Reading mutations in a minibinder against a sigma54 regulator

The target, from a Rhodobacterales Fis family GAF-modulated sigma54-specific transcriptional regulator: MQALLARAARLAASMVPLLIRGETGTGKERLARAIHLCRPDAAPFQVFDCAGCGAGDPPLPAAERGTLFLKGAEDLDAAAQAQLLRSLAGCKLRVIATTRCDLGQRVRDGRFRSDLFFRIAGTALELPPLHLRQDFDWLLDRVLRTASVDGLRLSARARSDLKARRWPGNLRELASTLQAAALLAEGSVIDSHDLPPPLLDTDEAGTAPPDDLRQVLAACGGNMALAARRLGVNRSTVLRRLRSLG

The starting 73-residue minibinder: NIDLKELFALLEKALENKDYEVDDLEPSPDGKRLFVDVYSGGLEIEYPIPYDSDDTAEEIVAKILKQIEEFQQ

Computed backbone of the complex, before any changes:
Amino acid sequence: MQALLARAARLAASMVPLLIRGETGTGKERLARAIHLCRPDAAPFQVFDCAGCGAGDPPLPAAERGTLFLKGAEDLDAAAQAQLLRSLAGCKLRVIATTRCDLGQRVRDGRFRSDLFFRIAGTALELPPLHLRQDFDWLLDRVLRTASVDGLRLSARARSDLKARRWPGNLRELASTLQAAALLAEGSVIDSHDLPPPLLDTDEAGTAPPDDLRQVLAACGGNMALAARRLGVNRSTVLRRLRSLG
Amino acid sequence: NIDLKELFALLEKALENKDYEVDDLEPSPDGKRLFVDVYSGGLEIEYPIPYDSDDTAEEIVAKILKQIEEFQQ
Repeated sequence: MQALLARAARLAASMVPLLIRGETGTGKERLARAIHLCRPDAAPFQVFDCAGCGAGDPPLPAAERGTLFLKGAEDLDAAAQAQLLRSLAGCKLRVIATTRCDLGQRVRDGRFRSDLFFRIAGTALELPPLHLRQDFDWLLDRVLRTASVDGLRLSARARSDLKARRWPGNLRELASTLQAAALLAEGSVIDSHDLPPPLLDTDEAGTAPPDDLRQVLAACGGNMALAARRLGVNRSTVLRRLRSLG
Repeated sequence: NIDLKELFALLEKALENKDYEVDDLEPSPDGKRLFVDVYSGGLEIEYPIPYDSDDTAEEIVAKILKQIEEFQQ
């Protein structure tokens, strides 16, 4: 991660188009904004969400200087790609784009224009997925501080549990998980039983769906504390889930 | 100390003829800038506006309008 940040710092002072690759929720926009803020001038940061490019052409940039941030470049349809390429001609904007997929492969498949690709991908940075991050413990502490009220801490077991997860939603999923755990914790320490299970775990052994909650509770004779223990969640989690079942 | 609700309303009025929609106003942590988030032509744009705690709402609006025009060239 330090090598990536050092490379990003060197690129921040240049006008070279930058493509940031990474899974959803790895912090691509946050990195793009950090690179923009390293500019010596107070220039605007323009965001174009390529997924919002519906049936219309992408708009022309409102400012002709600063940074143009293309969020999710793979979502541009063919008409939007052609229009964007025309709009970039003659502009002095720094282009920073993001993608969650192999955009070069889309060029080879004919789903992305090669001329646009080389205009937005002058160089590339790769954001690693959360589970491969060597600085996970530092990130966890930082995300916990922003996701909860001051004074909450993670038990050693809860920290180990979180570190072992795959995190398909990366930092976004981690933040949501810690927010939920902070609500479920009964004291100043979040333990493993306070952690919601992964929502998108592909091993199918994931969270109990609402019907499974009722089955477990029935098997426990309505004992909420015993059901919570068997589900690996807090008693308040069982109550909240029962309310959502109506 | 500027009332952000009053500033938001004044800014919306000042921009009603300029095809901008005001989204948010956020002071920087150091208190030296105001981040002005707007939509224009389907784009989200964040303008970093230097301001002083002694500035009136009208003075801040004037600074915002000047910076928007400056970066359109």

The site is the target strand from Phe45 to Phe48, with its flanking loops and nearby helices. Every structure here is a model, and every binding effect is predicted by scoring those models, not measured. The starting design, which has no reliable pose, is the first incumbent, or best design so far. Residues belong to the binder unless marked as the target's.

What does P48I do in the binder's third strand? Prediction: the score is essentially unchanged, and the incumbent stays. Neither proline nor isoleucine yields a dependable pose, so there are no contacts to compare.

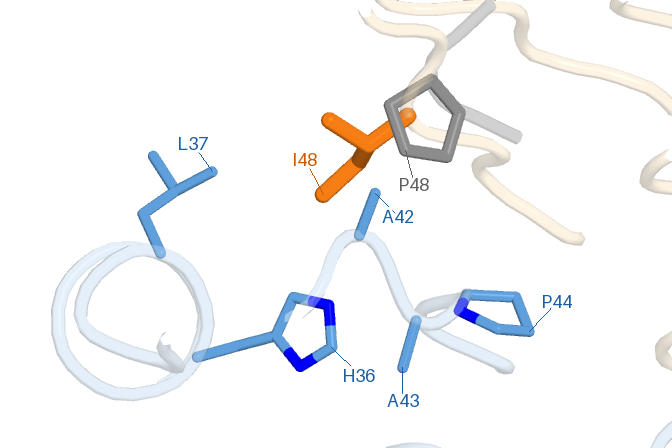
P48I near target Leu37, Ala42 and Pro44, with the old side chain gray, the new one orange and target residues blue. Each close-up shows one of several predicted models, with close polar atoms joined by dashes; the text counts only contacts that most of the models share.

How does G42L, in the loop before that strand, fare? Prediction: it is superior by the score and becomes the incumbent. A confident pose appears, with Leu42 against target Phe48 and Asp57. Glycine has no side chain to offer, so leucine probably supplies a hydrophobic anchor on the aromatic ring.

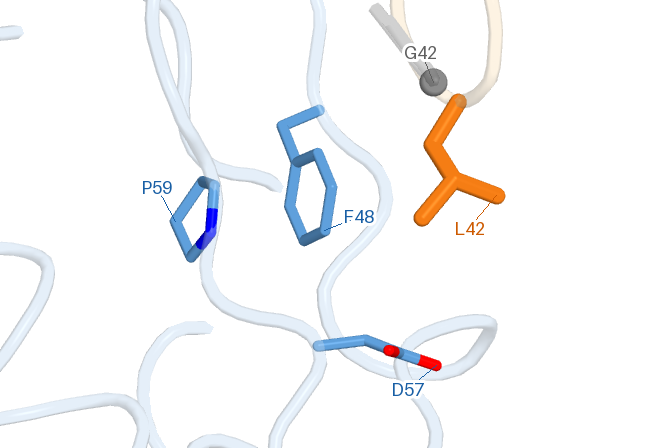
G42L with target Phe48, Asp57 and Pro59.

What follows from F71N in the second helix? Prediction: the complex is destabilized, and the mutant is dropped. Phe71 lay against target Ala43 and Pro44 and made a backbone hydrogen bond with target Glu64. With Asn71 the pose becomes uncertain, suggesting that a small polar group cannot cover this nonpolar patch.

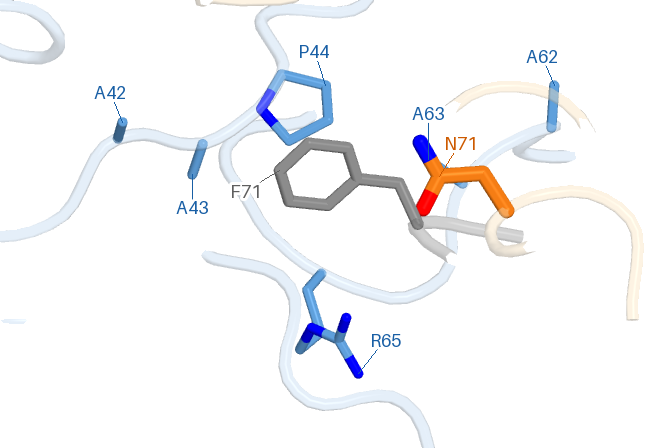
F71N, overlaid on the earlier pose, near target Ala43, Pro44 and Arg65.

What about E46D/F71L? Prediction: this mutant is far inferior by the score. Glu46, in the third strand, had a salt bridge to target Arg33 and a backbone hydrogen bond to target Phe45; now no reliable pose remains. Aspartate has less reach and leucine less surface than the residues they replace, and either could be responsible.

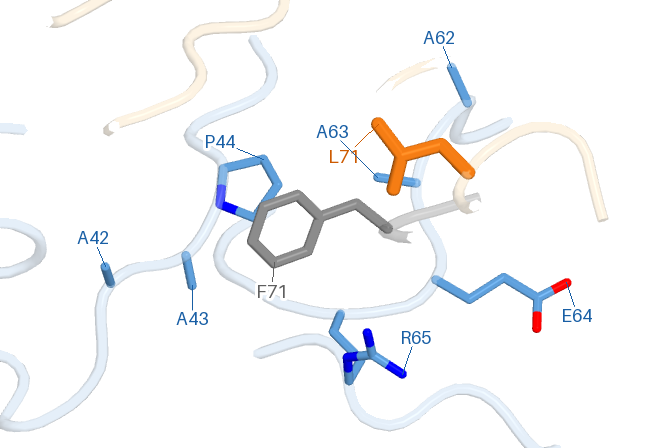
F71L, overlaid on the earlier pose, near target Ala43, Pro44 and Glu64.

How does L43F/F71L compare? Prediction: it destabilizes the complex. Leu43, in the third strand, rested on target Phe48, Pro61 and Ala62, but the mutant cannot be placed with confidence. A rigid ring may fit poorly there, although F71L could explain the loss alone.

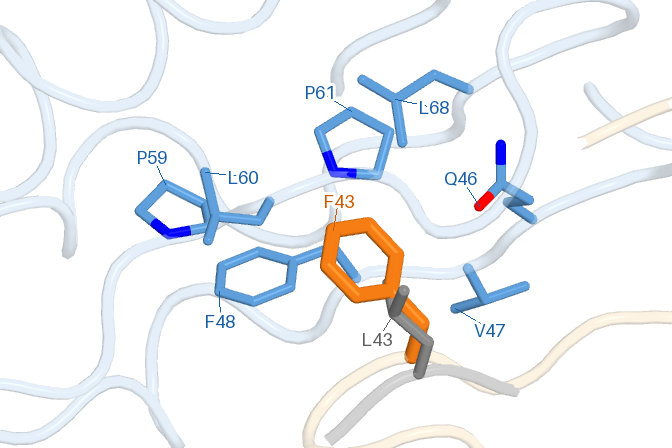
L43F with target Phe48, Pro59, Pro61 and Leu68.

What happens with E44Q/P48H, both in the third strand? Prediction: the score ranks it inferior. Glu44 made a backbone hydrogen bond with target Val47, and Pro48 sat against target Ala42, Ala43 and Pro44. The pose is now unreliable. Polar histidine may suit that patch poorly, but the two effects cannot be separated.

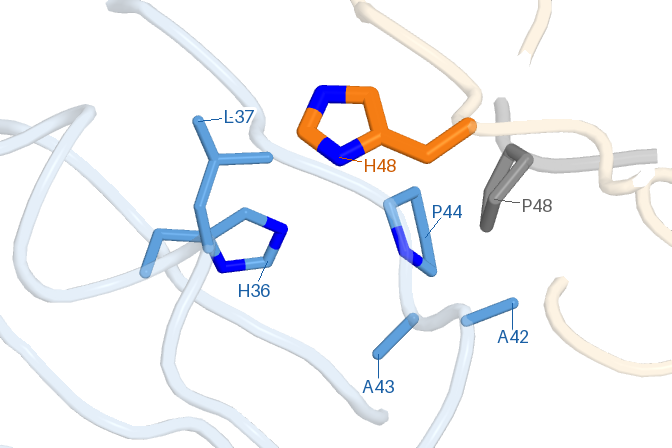
P48H near target Leu37, Ala42, Ala43 and Pro44.

What is the effect of L43M/F71W? Prediction: the complex is greatly stabilized, and this becomes the incumbent. Met43 keeps target Phe48 and trades target Pro61 and Ala62 for target Gln46, Pro59, Leu60 and Leu68. Trp71 retains the contacts of Phe71 and adds target Arg65. A flexible chain may settle deeper into the hydrophobic hollow while a broader ring covers more loop, but neither mutation is tested alone.

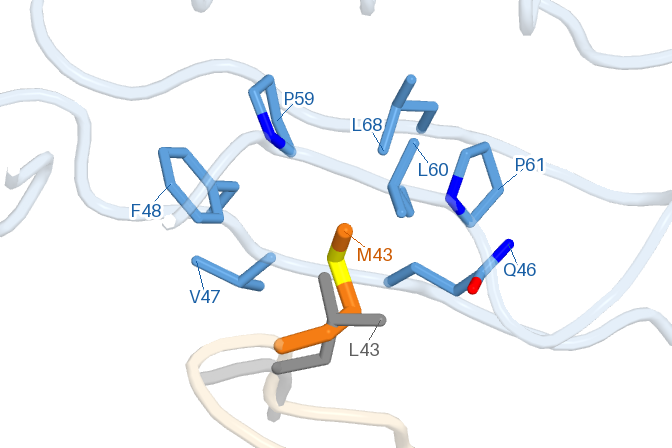
L43M among target Gln46, Phe48, Pro59, Leu60 and Leu68.

Where does P48K lead? Prediction: it is far inferior by the score. Pro48 nestled against target Ala42 and Ala43, whereas Lys48 only grazes target Leu37, Asp41 and Ala42. Trp71 gains a contact with target Ala42, yet the incumbent stays. A flexible, charged chain seems a poor substitute for a compact nonpolar ring.

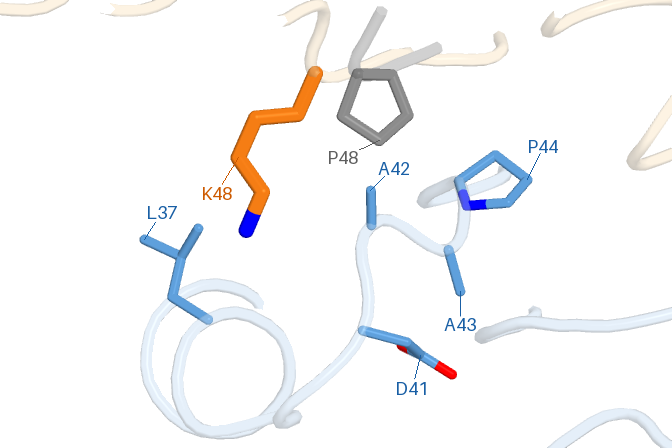
P48K near target Leu37, Asp41 and Ala42.

How does L42V/Y47M perform? Prediction: it strongly destabilizes the complex. Val42 still meets target Phe48 and Asp57, but Met47, in the third strand, loses the hold Tyr47 had on target Pro44. Trp71 also leaves target Arg65, while Glu46 gains contact with target Phe45. Lost ring stacking on proline is a plausible cause, though the shorter valine may contribute.

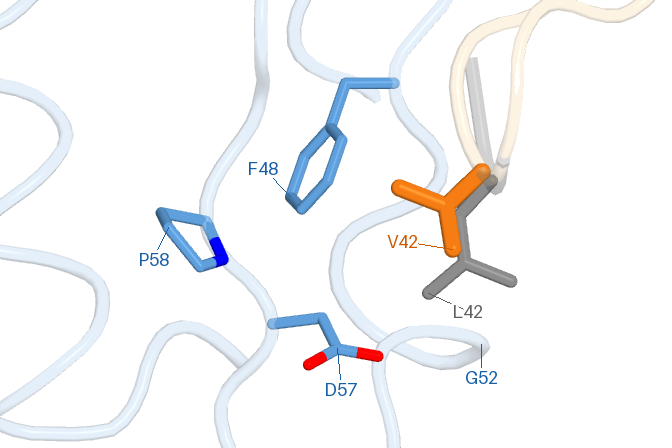
L42V with target Phe48, Gly52 and Asp57.

What of R33K, in the binder's second strand? Prediction: the score is about level, so the incumbent stands. Arg33 touched target Ala42, and Lys33 makes no lasting contact. That peripheral contact appears dispensable.

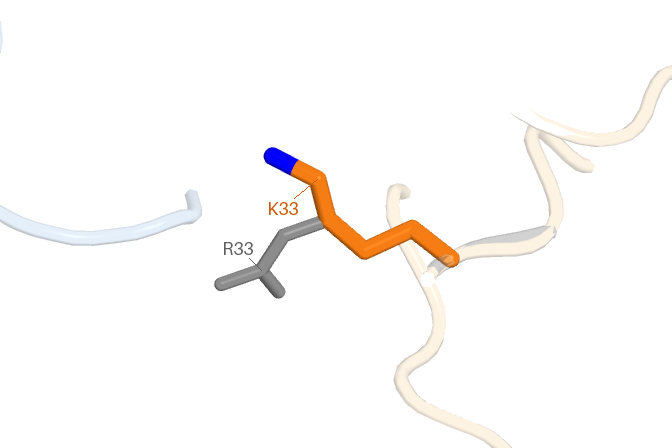
R33K, with the old binder overlaid on the new pose and no target residue close enough to draw.

What comes of Y20K/E46F? Prediction: it is inferior by the score. Loop residue 20 loses a faint contact with target Ala62. Phe46 keeps the backbone bond to target Phe45 and adds packing against it and target Arg33 and Leu37. Elsewhere, gains include a salt bridge from Asp37 to target Arg33, but Met43 loses target Pro59, Pro48 loses target Ala43, and Trp71 loses its backbone bond to target Glu64. The new contacts may come at the cost of shifting established ones.

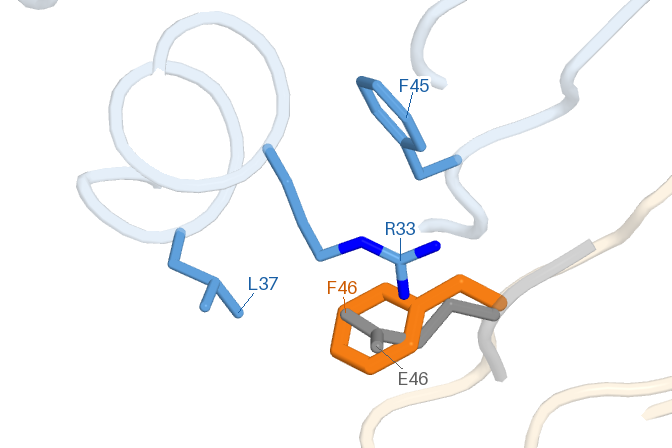
E46F, with the old binder overlaid on the new pose, near target Arg33, Leu37 and Phe45.

How does E44R/E70Y rank? Prediction: it stabilizes the complex and takes over as incumbent. Arg44 keeps the backbone bond to target Val47, lies against that residue, and forms a salt bridge with target Glu29, which glutamate would tend to repel. In the second helix, Glu70 merely brushed target Arg65, whereas Tyr70 packs against it and hydrogen-bonds to it. Met43 also gains target Val47, and Trp71 gains target Asp41 and a hydrogen bond to the backbone of target Ala42. Either mutation, or both, may underlie the gain.

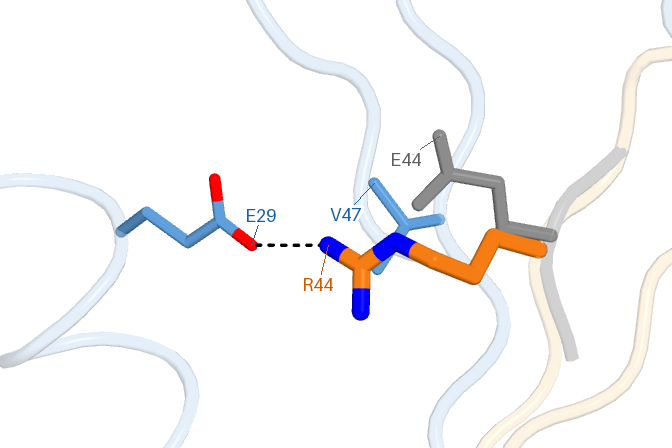
E44R with target Glu29 and Val47.

What does R44N/Q72N do? Prediction: the complex is greatly destabilized. Asn44 preserves the backbone bond but loses the salt bridge to target Glu29 and the packing on target Val47, which Met43 also loses. Helix residue 72 skims target Ala62 to Glu64 either way, so position 44 is the likelier cause.

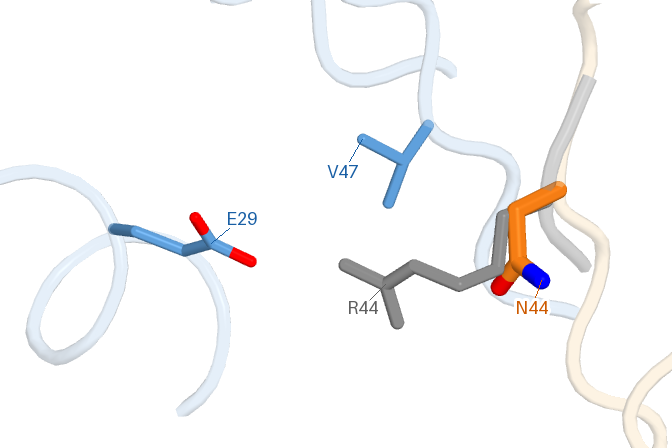
R44N, from R44N/Q72N, with target Glu29 and Val47.

And E12N/R44N? Prediction: by the score it is far inferior. Residue 12, in the first helix, has no steady target contact before or after. The same losses recur at positions 43 and 44, and hydrogen bonds from Tyr70 to target Arg65 and from Trp71 to target Ala42 disappear, although Ile45 gains target Ala62. Asparagine at 44 is probably too short and lacks the useful charge.

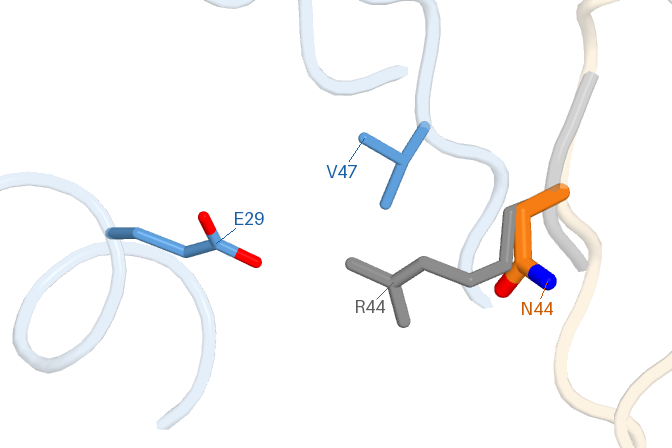
R44N, from E12N/R44N, with target Glu29 and Val47.

What does I45V change in the third strand? Prediction: the score hardly moves, and the incumbent remains. Both residues rest on target Gln46. Both are also beta-branched and suit a strand, so the extra carbon of isoleucine seems to matter little.

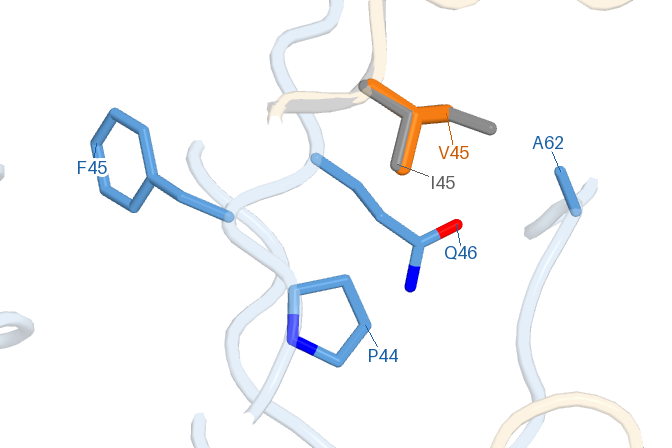
I45V near target Pro44, Phe45, Gln46 and Ala62.

How does R44N/P48V fare? Prediction: it sharply destabilizes the complex. The contact changes seen with E12N/R44N return, and Val48 only grazes target Ala42, where Pro48 packed against target Ala42 and Ala43. Valine's share is unclear, since every mutant containing R44N falls far behind.

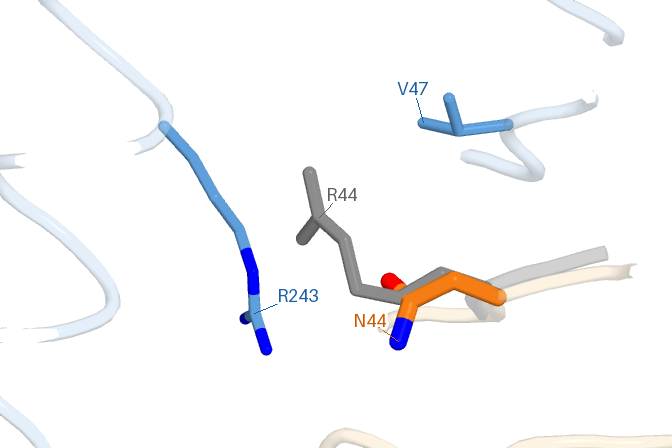
R44N, from R44N/P48V, with the old binder overlaid on the new pose, near target Val47 and Arg243.

The best design carries G42L/L43M/E44R/E70Y/F71W. It has a confident predicted interface and is far superior to the start by the score.

Its sequence: NIDLKELFALLEKALENKDYEVDDLEPSPDGKRLFVDVYSGLMRIEYPIPYDSDDTAEEIVAKILKQIEYWQQ

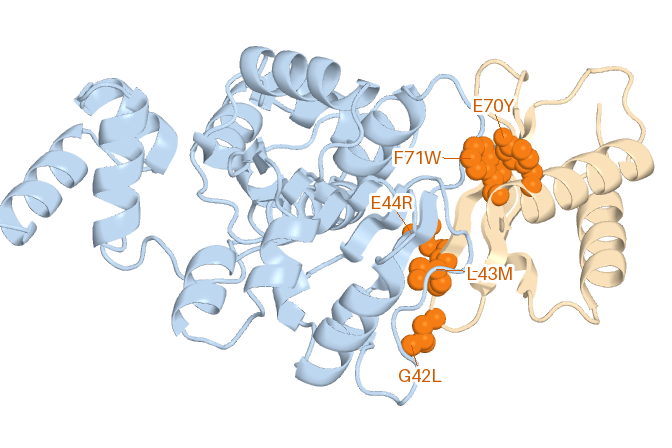
The final complex, with the target pale blue, the binder pale orange and side chains that differ from the start as orange spheres.

The predictions favor a binder strand that pairs through backbone hydrogen bonds at positions 44 and 46 with target Val47 and Phe45. Around target Phe48 they favor hydrophobic side chains: leucine at 42 and flexible methionine at 43. Long charged residues suit the neighboring helix, with Arg44 facing target Glu29 and Glu46 facing target Arg33. Rings suit the target's loops: Tyr47 on target Pro44, Pro48 on target Ala42 and Ala43, Tyr70 on target Arg65, and Trp71 spanning both loops. Several of these preferences rest on paired mutations.

Conservative changes at 33 and 45 appear tolerated. The predictions disfavor glycine at 42, lysine at 48 and asparagine at 71 and, with less certain attribution, shorter side chains at 44 and 46, phenylalanine at 43 or 46, and loss of the aromatic ring at 47 or 71.